The starting design is a nanobody that lies across a mostly helical face of a plant SKP1-like protein, touching it with all three CDR loops and part of its framework.

Target: MSSRKITLKSSDGETFEVEEAVALESQTIKHMIEDDCADNGIPLPNVTSKILSKVIEYCKKHVETPKAEDRVASTDEELKNWDLEFVKVDQATLFDLILAANYLNIKSLLDLTCQTVADMIKGKTPEEIRKTFNIKNDFTPEEEEEVRRENQWAFE

Starting nanobody: EVQLVESGGGLVQPGGSLRLSCAASGGFGNILFMGWFRQAPGKEREFVAAIFILGGITAYADSVKGRFTISADNSKNTAYLQMNSLKPEDTAVYYCAKLDIYGRMDWGQGTLVTVSS

The predicted pose of the binder on its target:
């Protein structure tokens, strides 16, 4: 049997069934599987279904990349181009992918998304950067504290 | 509130080294990256280096790659820029910067680095 299925549960209640090989791209999920914590699905309480579906898409593509015997620079170029299209998303989605990749310990996804942010900044003036990230300067102390609490999970 | 406290600038001979420091007074929570930009006289502010607090990923401008190394010490909430093999064209005001998960970019007051014989 070439495929064992792992069930993942997003923060907003959707379930995703993935091949074990795809799930193992995440060190975090791998540890849960090793601890026998996958019996009733693995809850991911801080990753929405929107973001989890994109993470799964990334992991599937990177696991499915063939080991063809003539694997050459053209195959690596195709994956690189796929990655470039994958990160053509809005800023909020990009930041959410960074948080999810770190939480799920998916090094290649974290590298890709962080590099994308770095590329968005290179060669830009501070004013251009503010426009690129739609930066807001006017959070109240209460708003800052609430968002800090909501995102604390990503920094633990 | 988070403030960026910069130190480490100064005057140095070509080929010399300096280490810049930037401490985030409110800690690294909610910060995606810490980094430096620089502004030479008569030029626009340009990116130098960044370190992503999550995962430790680094990025460098091509003009400094191999000579500058950015790092972070999470226990001290401080980022460091080690600048080696300094050249006269590295002369600039260096601004520490942070980008948080809200998309806000905040800046330090800047530290002058002068490379001259």
């Amino acid at each position: 049997m070439s495929s064992r299925k792992i069930t993942l549960k997003s923060s907003d209640g959707e379930t995703f069934e993935v091949e074990e090989a795809v799930a193992l791209e995440s060190q975090t999920i791998k540890h849960m599987i090793e601890d026998d914590c996958a019996d009733n699905g693995i809850p991911l309480p801080n990753v929405t279904s929107k973001i989890l579906s994109k993470v799964i898409e990334y992991c599937k593509k990177h696991v499915e990349t063939p080991k063809a015997e003539d694997r050459v620079a053209s195959t690596d170029e195709e994956l690189k181009n796929w990655d470039l299209e994958f990160v053509k998303v809005d800023q909020a989605t990009l930041f959410d992918l960074i948080l999810a990749a770190n939480y799920l310990n998916i090094k290649s996804l974290l590298d890709l998304t962080c590099q994308t942010v770095a590329d968005m900044i290179k060669g830009k003036t501070p004013e251009e950067i503010r426009k690129t990230f739609n930066i807001k300067n006017d959070f109240t102390p209460e708003e800052e504290e609430e968002v800090r609490r909501e995102n604390q999970w990503a920094f633990e | 509130e988070v403030q960026l406290v910069e130190s480490g600038g100064g005057l140095v001979q070509p080929g010399g080294s300096l280490r810049l420091s930037c401490a985030a007074s409110g800690g690294f929570g909610n910060i995606l990256f810490m980094g430096w930009f620089r502004q030479a006289p008569g030029k626009e502010r340009e990116f130098v280096a960044a370190i992503f607090i999550l995962g430790g990923i680094t990025a460098y401008a091509d003009s400094v790659k191999g000579r500058f190394t950015i790092s972070a010490d999470n226990s001290k909430n401080t980022a460091y820029l080690q600048m080696n093999s300094l050249k006269p064209e590295d002369t600039a005001v260096y601004y520490c910067a942070k980008l948080d998960i809200y998309g806000r970019m905040d800046w330090g007051q800047g530290t002058l680095v002068t490379v001259s014989s």

Numbering runs sequentially along each chain, not by an antibody scheme. CDR2 sits by the target's Cys114, CDR3 reaches from its Leu99 to its Phe155, and the framework covers its Ile121, Pro126 and Ile129. Every statement about binding is deduced from computed structures; nothing has been measured. Each variant is built on the best design so far, the incumbent, and compared with it.

What does F33W do in CDR1, where Phe33 rests on the target's Ile121? Predicted binding is essentially unchanged, so Phe stays. Trp keeps that contact, and new ones elsewhere bring no clear benefit.

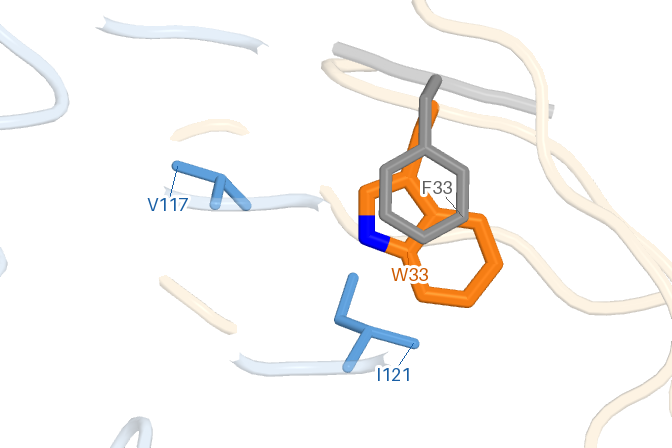
F33W beside the target's Val117 and Ile121, with the old side chain gray, the new one orange and target residues blue. The close-ups each come from a single predicted structure, whose polar contacts are dashed; the text counts only contacts that most of the models share.

In CDR2, Ile57 lies against the target's Asp111 and Cys114; how does I57N compare? The prediction is about level, and the incumbent stands. Asn still touches Cys114 and hydrogen-bonds to Asp111, suggesting that this spot tolerates a polar group.

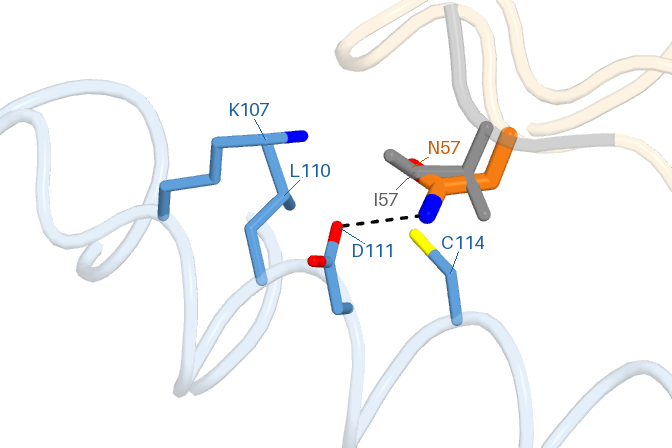
I57N with the target's Asp111 and Cys114.

What follows from F52W+G55R, when Phe52 covers the target's Cys114 and Val117, and Gly55 grazes its Asn102, Lys107 and Leu110? The pair is predicted to diminish binding sharply and is dropped. No reliable pose emerges. Crowding is plausible, but this variant cannot say which replacement is responsible.

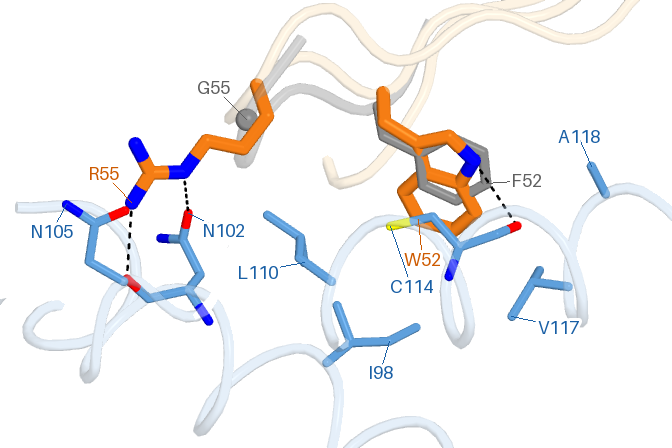
F52W+G55R near the target's Asn102, Leu110, Cys114 and Val117.

CDR3's Tyr102 leans on the target's Phe139 and Val147, so what comes of Y102E? A predicted loss, and Tyr is retained. Glu finds no lasting partner, and its negative charge probably sits poorly near the target's Glu144 and Glu145.

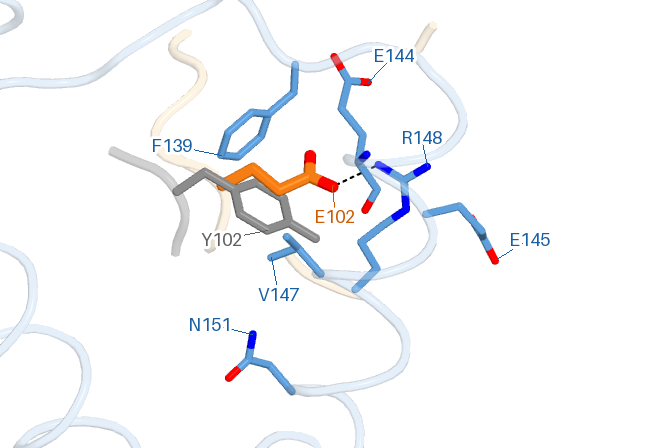
Y102E among the target's Phe139, Glu144, Glu145 and Val147.

Gly29 in CDR1 has no steady hold on the target; does G29R change anything? Predicted binding hardly moves, and Gly stays. Arg only brushes the target's Gln152 and Phe155, while the binder's Asn30 loses its contact with Arg148.

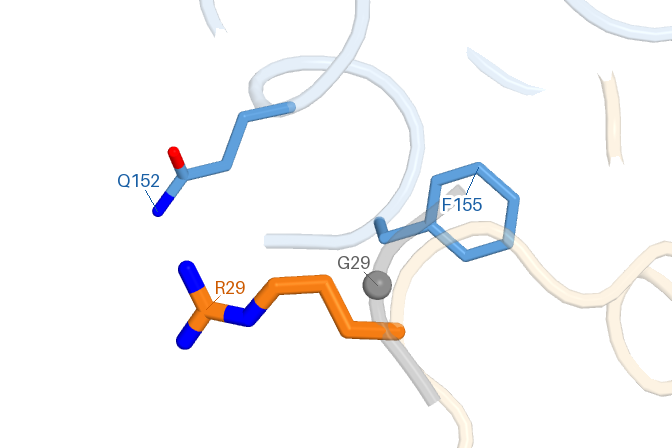
G29R near the target's Gln152 and Phe155.

How does L54Q+G103M fare, given that Leu54 contacts the target's Asn102 and Phe155, and Gly103 skims its Gln91, Phe95, Phe133 and Ile135? It is predicted to diminish binding and is set aside. Met reaches Phe95, but Gln only grazes Asn102, and the binder's Leu99 leaves Phe133. Lost hydrophobic packing may be the cost, though either replacement could cause it.

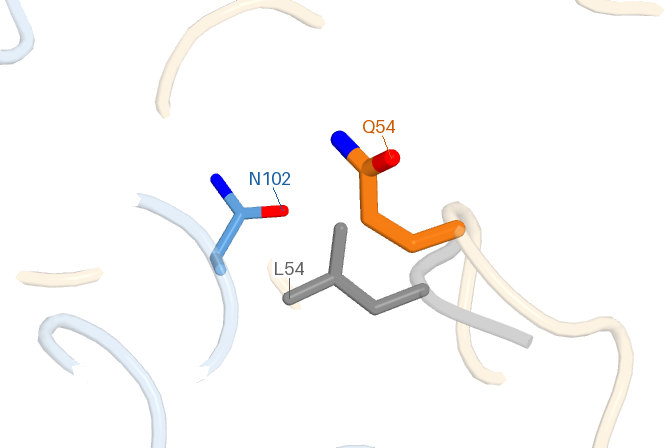
L54Q by the target's Asn102, with the old binder laid onto the new pose.

With Asn30 against the target's Arg148 and Phe33 against its Ile121, what is the effect of N30D+F33H? The result is a predicted loss, so neither is kept. Asp forms a salt bridge with Arg148 and His still meets Ile121, so the contacts do not explain the decline.

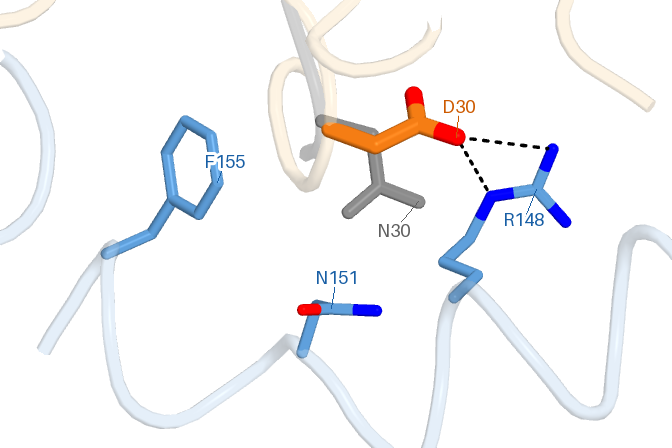
N30D with the target's Arg148, Asn151 and Phe155.

What about G55A+I101L, which alters the lightly touching Gly55 along with Ile101, whose target partners are Leu99, Asn151 and Phe155? The two designs are predicted to bind similarly, and the incumbent remains. The pose shifts: Ala settles on the target's Leu110 and Cys114, while Leu keeps only Leu99. These changes may offset each other.

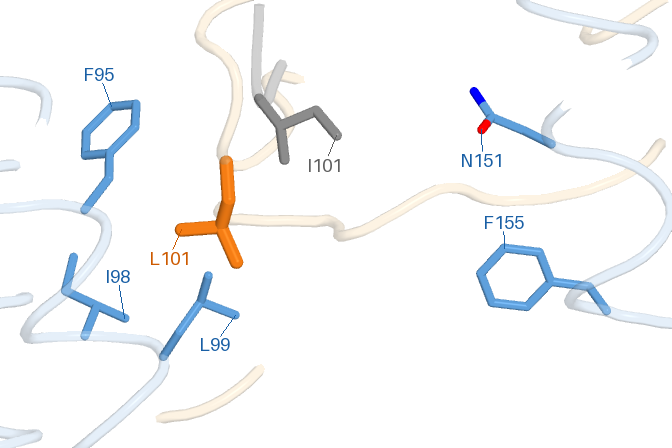
I101L near the target's Leu99, Asn151 and Phe155.

What does G55R do alone, where Gly55 skirts the target's Asn102, Lys107 and Leu110? It brings a large predicted loss and is discarded. Arg reaches Leu110, but the binder moves, probably because a long, positive side chain fits badly beside Lys107. This replacement could by itself account for the loss with F52W+G55R.

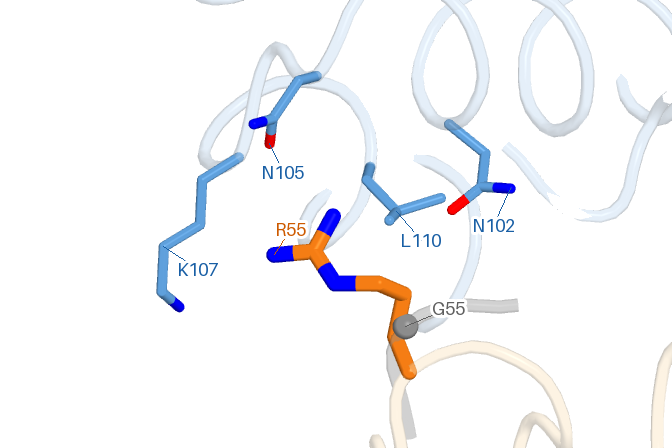
G55R among the target's Asn102, Lys107 and Leu110.

Ile57 meets the target's Asp111 and Cys114, and Tyr102 its Phe139 and Val147; where does I57T+Y102S lead? It is predicted to boost binding and becomes the incumbent. Thr hydrogen-bonds to Asp111 and keeps Cys114, while Ser keeps Val147. The binder's Asp100 gains a salt bridge with the target's Arg148, and Ile101 reaches its Phe95. A small, uncharged residue at 102 may let CDR3 settle closer, though neither replacement is isolated.

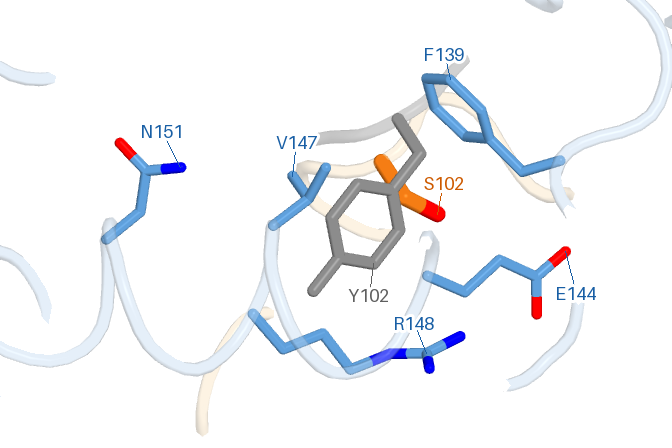
Y102S with the target's Phe139, Val147 and Arg148.

Now that Ile101 touches the target's Phe95, Leu99, Arg148, Asn151 and Phe155, what does I101Y do? This is a predicted gain, and Tyr is carried forward. Its ring lies against the target's Phe95, Ile98, Leu99 and Phe155, and likely fills this hydrophobic patch better. The binder's Asn30 gains a hydrogen bond to Asn151, although Thr57 loses its bond to Asp111.

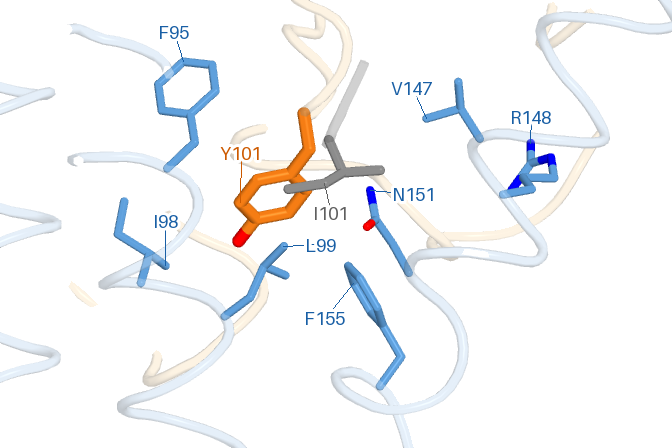
I101Y among the target's Phe95, Ile98, Leu99 and Phe155.

What happens with F33I+F52G, when Phe33 sits on the target's Ile121 and Phe52 on its Cys114, Val117 and Ala118? A steep predicted loss leaves the incumbent in place. Ile touches Val117, Ala118 and Ile121, but Gly holds nothing, and the binder's Tyr101 slips off Ile98 and Phe155. Removing the ring at 52 is the likelier cause, though it is not tested alone.

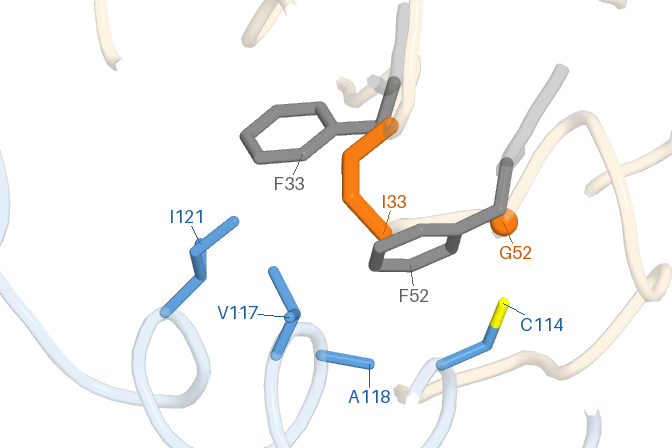
F33I+F52G facing the target's Cys114, Val117, Ala118 and Ile121.

Gly55 now makes a backbone hydrogen bond to the target's Lys107, and Gly103 grazes its Ile135 and Lys136; how does G55S+G103S compare? The variant is predicted to boost binding and takes over as the incumbent. Ser55 nestles against the target's Leu110 and Cys114. Ser103 hydrogen-bonds to its Gln91 and Phe133 backbone, and pairs backbone to backbone with its Lys136. Both serines seem small enough to add contacts without crowding, and their shares cannot be separated.

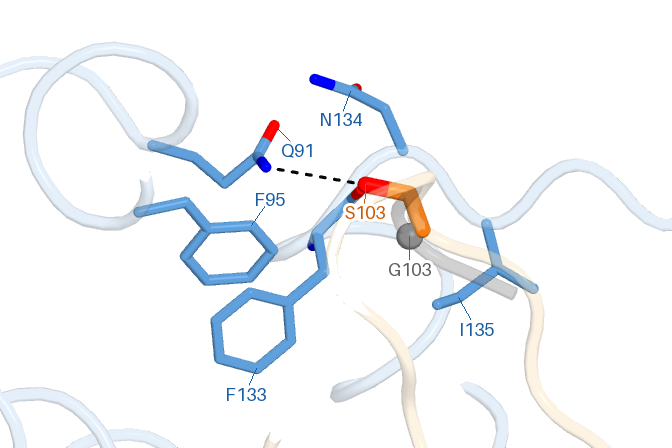
G103S with the target's Gln91, Phe133 and Ile135.

Does F28M matter, given that CDR1's Phe28 only brushes the target's Phe155? Predicted binding holds about steady, and Phe is kept. Met makes the same glancing contact, so the position appears peripheral.

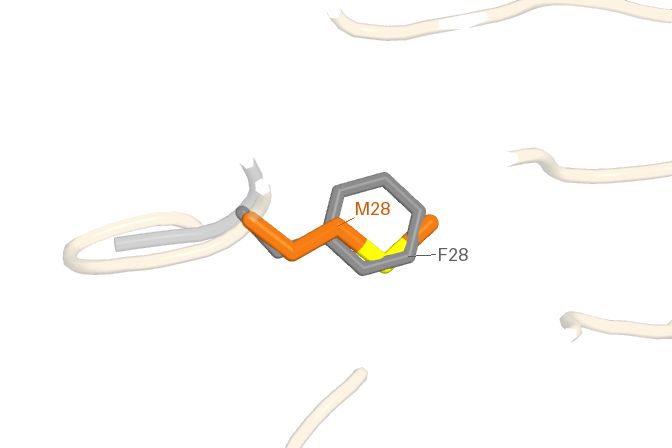
F28M, with no target residue close enough to be drawn.

What results from Y101L+S103T, which changes both the ring on the target's Phe95 patch and the serine bonded to its Gln91, Phe133 and Lys136? The pair is predicted to diminish binding and is not adopted. Leu retains only the target's Leu99, and Thr touches Phe95 without the serine's hydrogen bonds. Either change could explain the result.

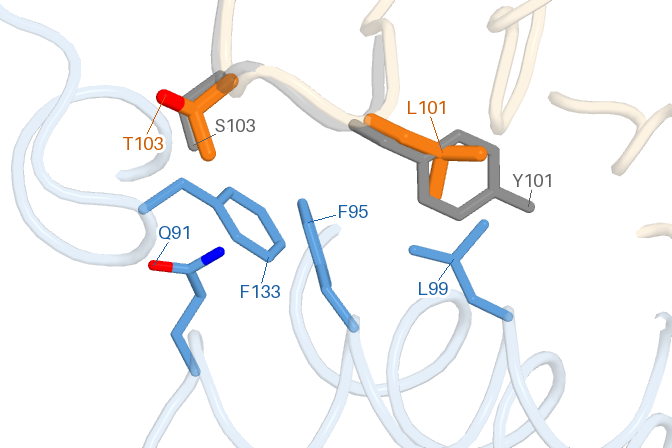
Y101L+S103T near the target's Gln91, Phe95, Leu99 and Phe133, with the old binder laid onto the new pose.

Ala50 just reaches the target's Ile121, and Leu54 lies on its Asn102 and Phe155; what does A50S+L54Y bring? The predicted loss is large, and the incumbent stays. Ser has no stable contact, and the new Tyr touches only Asn102. The binder's Tyr101 also loses the target's Phe155, so disturbed packing around that ring is a possible cause.

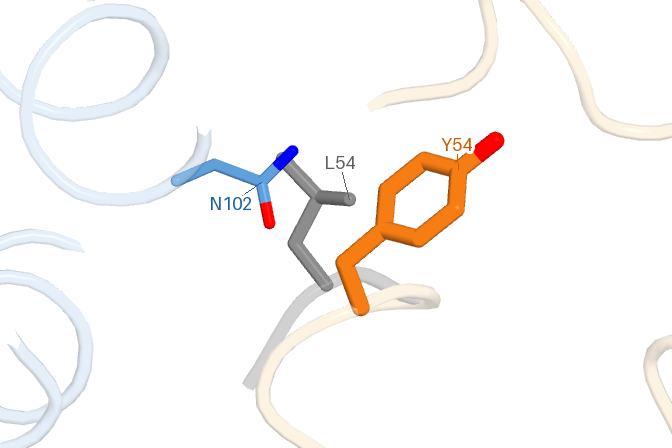
L54Y by the target's Asn102, with the old binder laid onto the new pose.

And G29L+Y101Q, where Gly29 skims the target's Arg148 and Phe155, and Tyr101 covers its Phe95, Ile98, Leu99 and Phe155? This variant is predicted to diminish binding greatly and is dropped. Leu finds no steady partner, Gln keeps only Leu99, and the target's Phe155 meets the framework instead of the binder's Leu54. Polar Gln probably suits the hydrophobic patch poorly, though G29L may contribute.

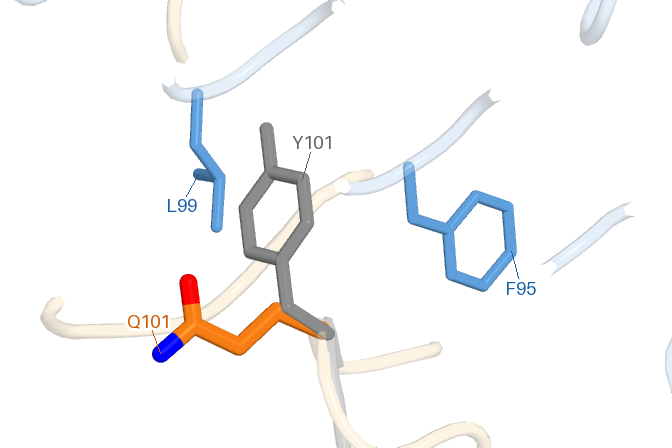
Y101Q near the target's Phe95 and Leu99, with the old binder laid onto the new pose.

The best design overall carries G55S+I57T+I101Y+Y102S+G103S. It has a confidently modelled interface and a large predicted gain over the start.

Final nanobody: EVQLVESGGGLVQPGGSLRLSCAASGGFGNILFMGWFRQAPGKEREFVAAIFILSGTTAYADSVKGRFTISADNSKNTAYLQMNSLKPEDTAVYYCAKLDYSSRMDWGQGTLVTVSS

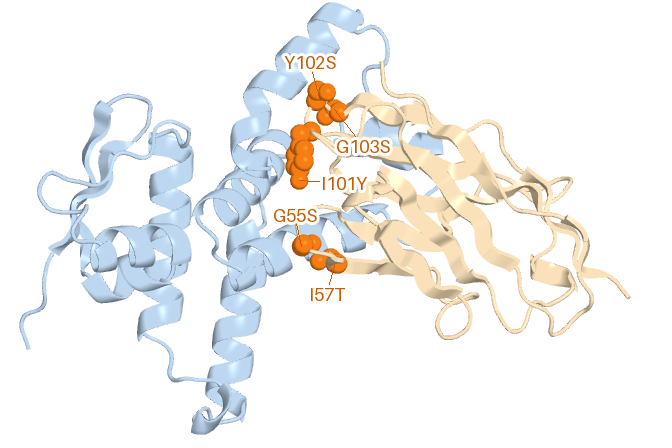
The final complex, with the target pale blue, the binder pale orange and side chains that differ from the start as orange spheres.

Against this target, the predictions favor an aromatic ring at binder position 101, covering the target's Phe95, Ile98, Leu99 and Phe155; Tyr there is the one gain traced to a single replacement. They also favor keeping Phe52 on the target's Cys114 helix and Leu54 on its Phe155, and placing small, uncharged hydroxyl residues at 55, 57, 102 and 103, although all of that evidence comes from paired replacements. Binder residues Phe33, Phe37, Phe47 and Trp107 supply hydrophobic cover from the target's Ile121 to its Ile129, while Asp62 and Arg104 form salt bridges with its Lys122 and Glu144.

The predictions most clearly disfavor Arg at binder position 55 and Glu at 102. They also count against variants that remove the ring at 52 or 101 or replace Leu54, particularly when the target's Phe155 loses its partners in the CDR loops.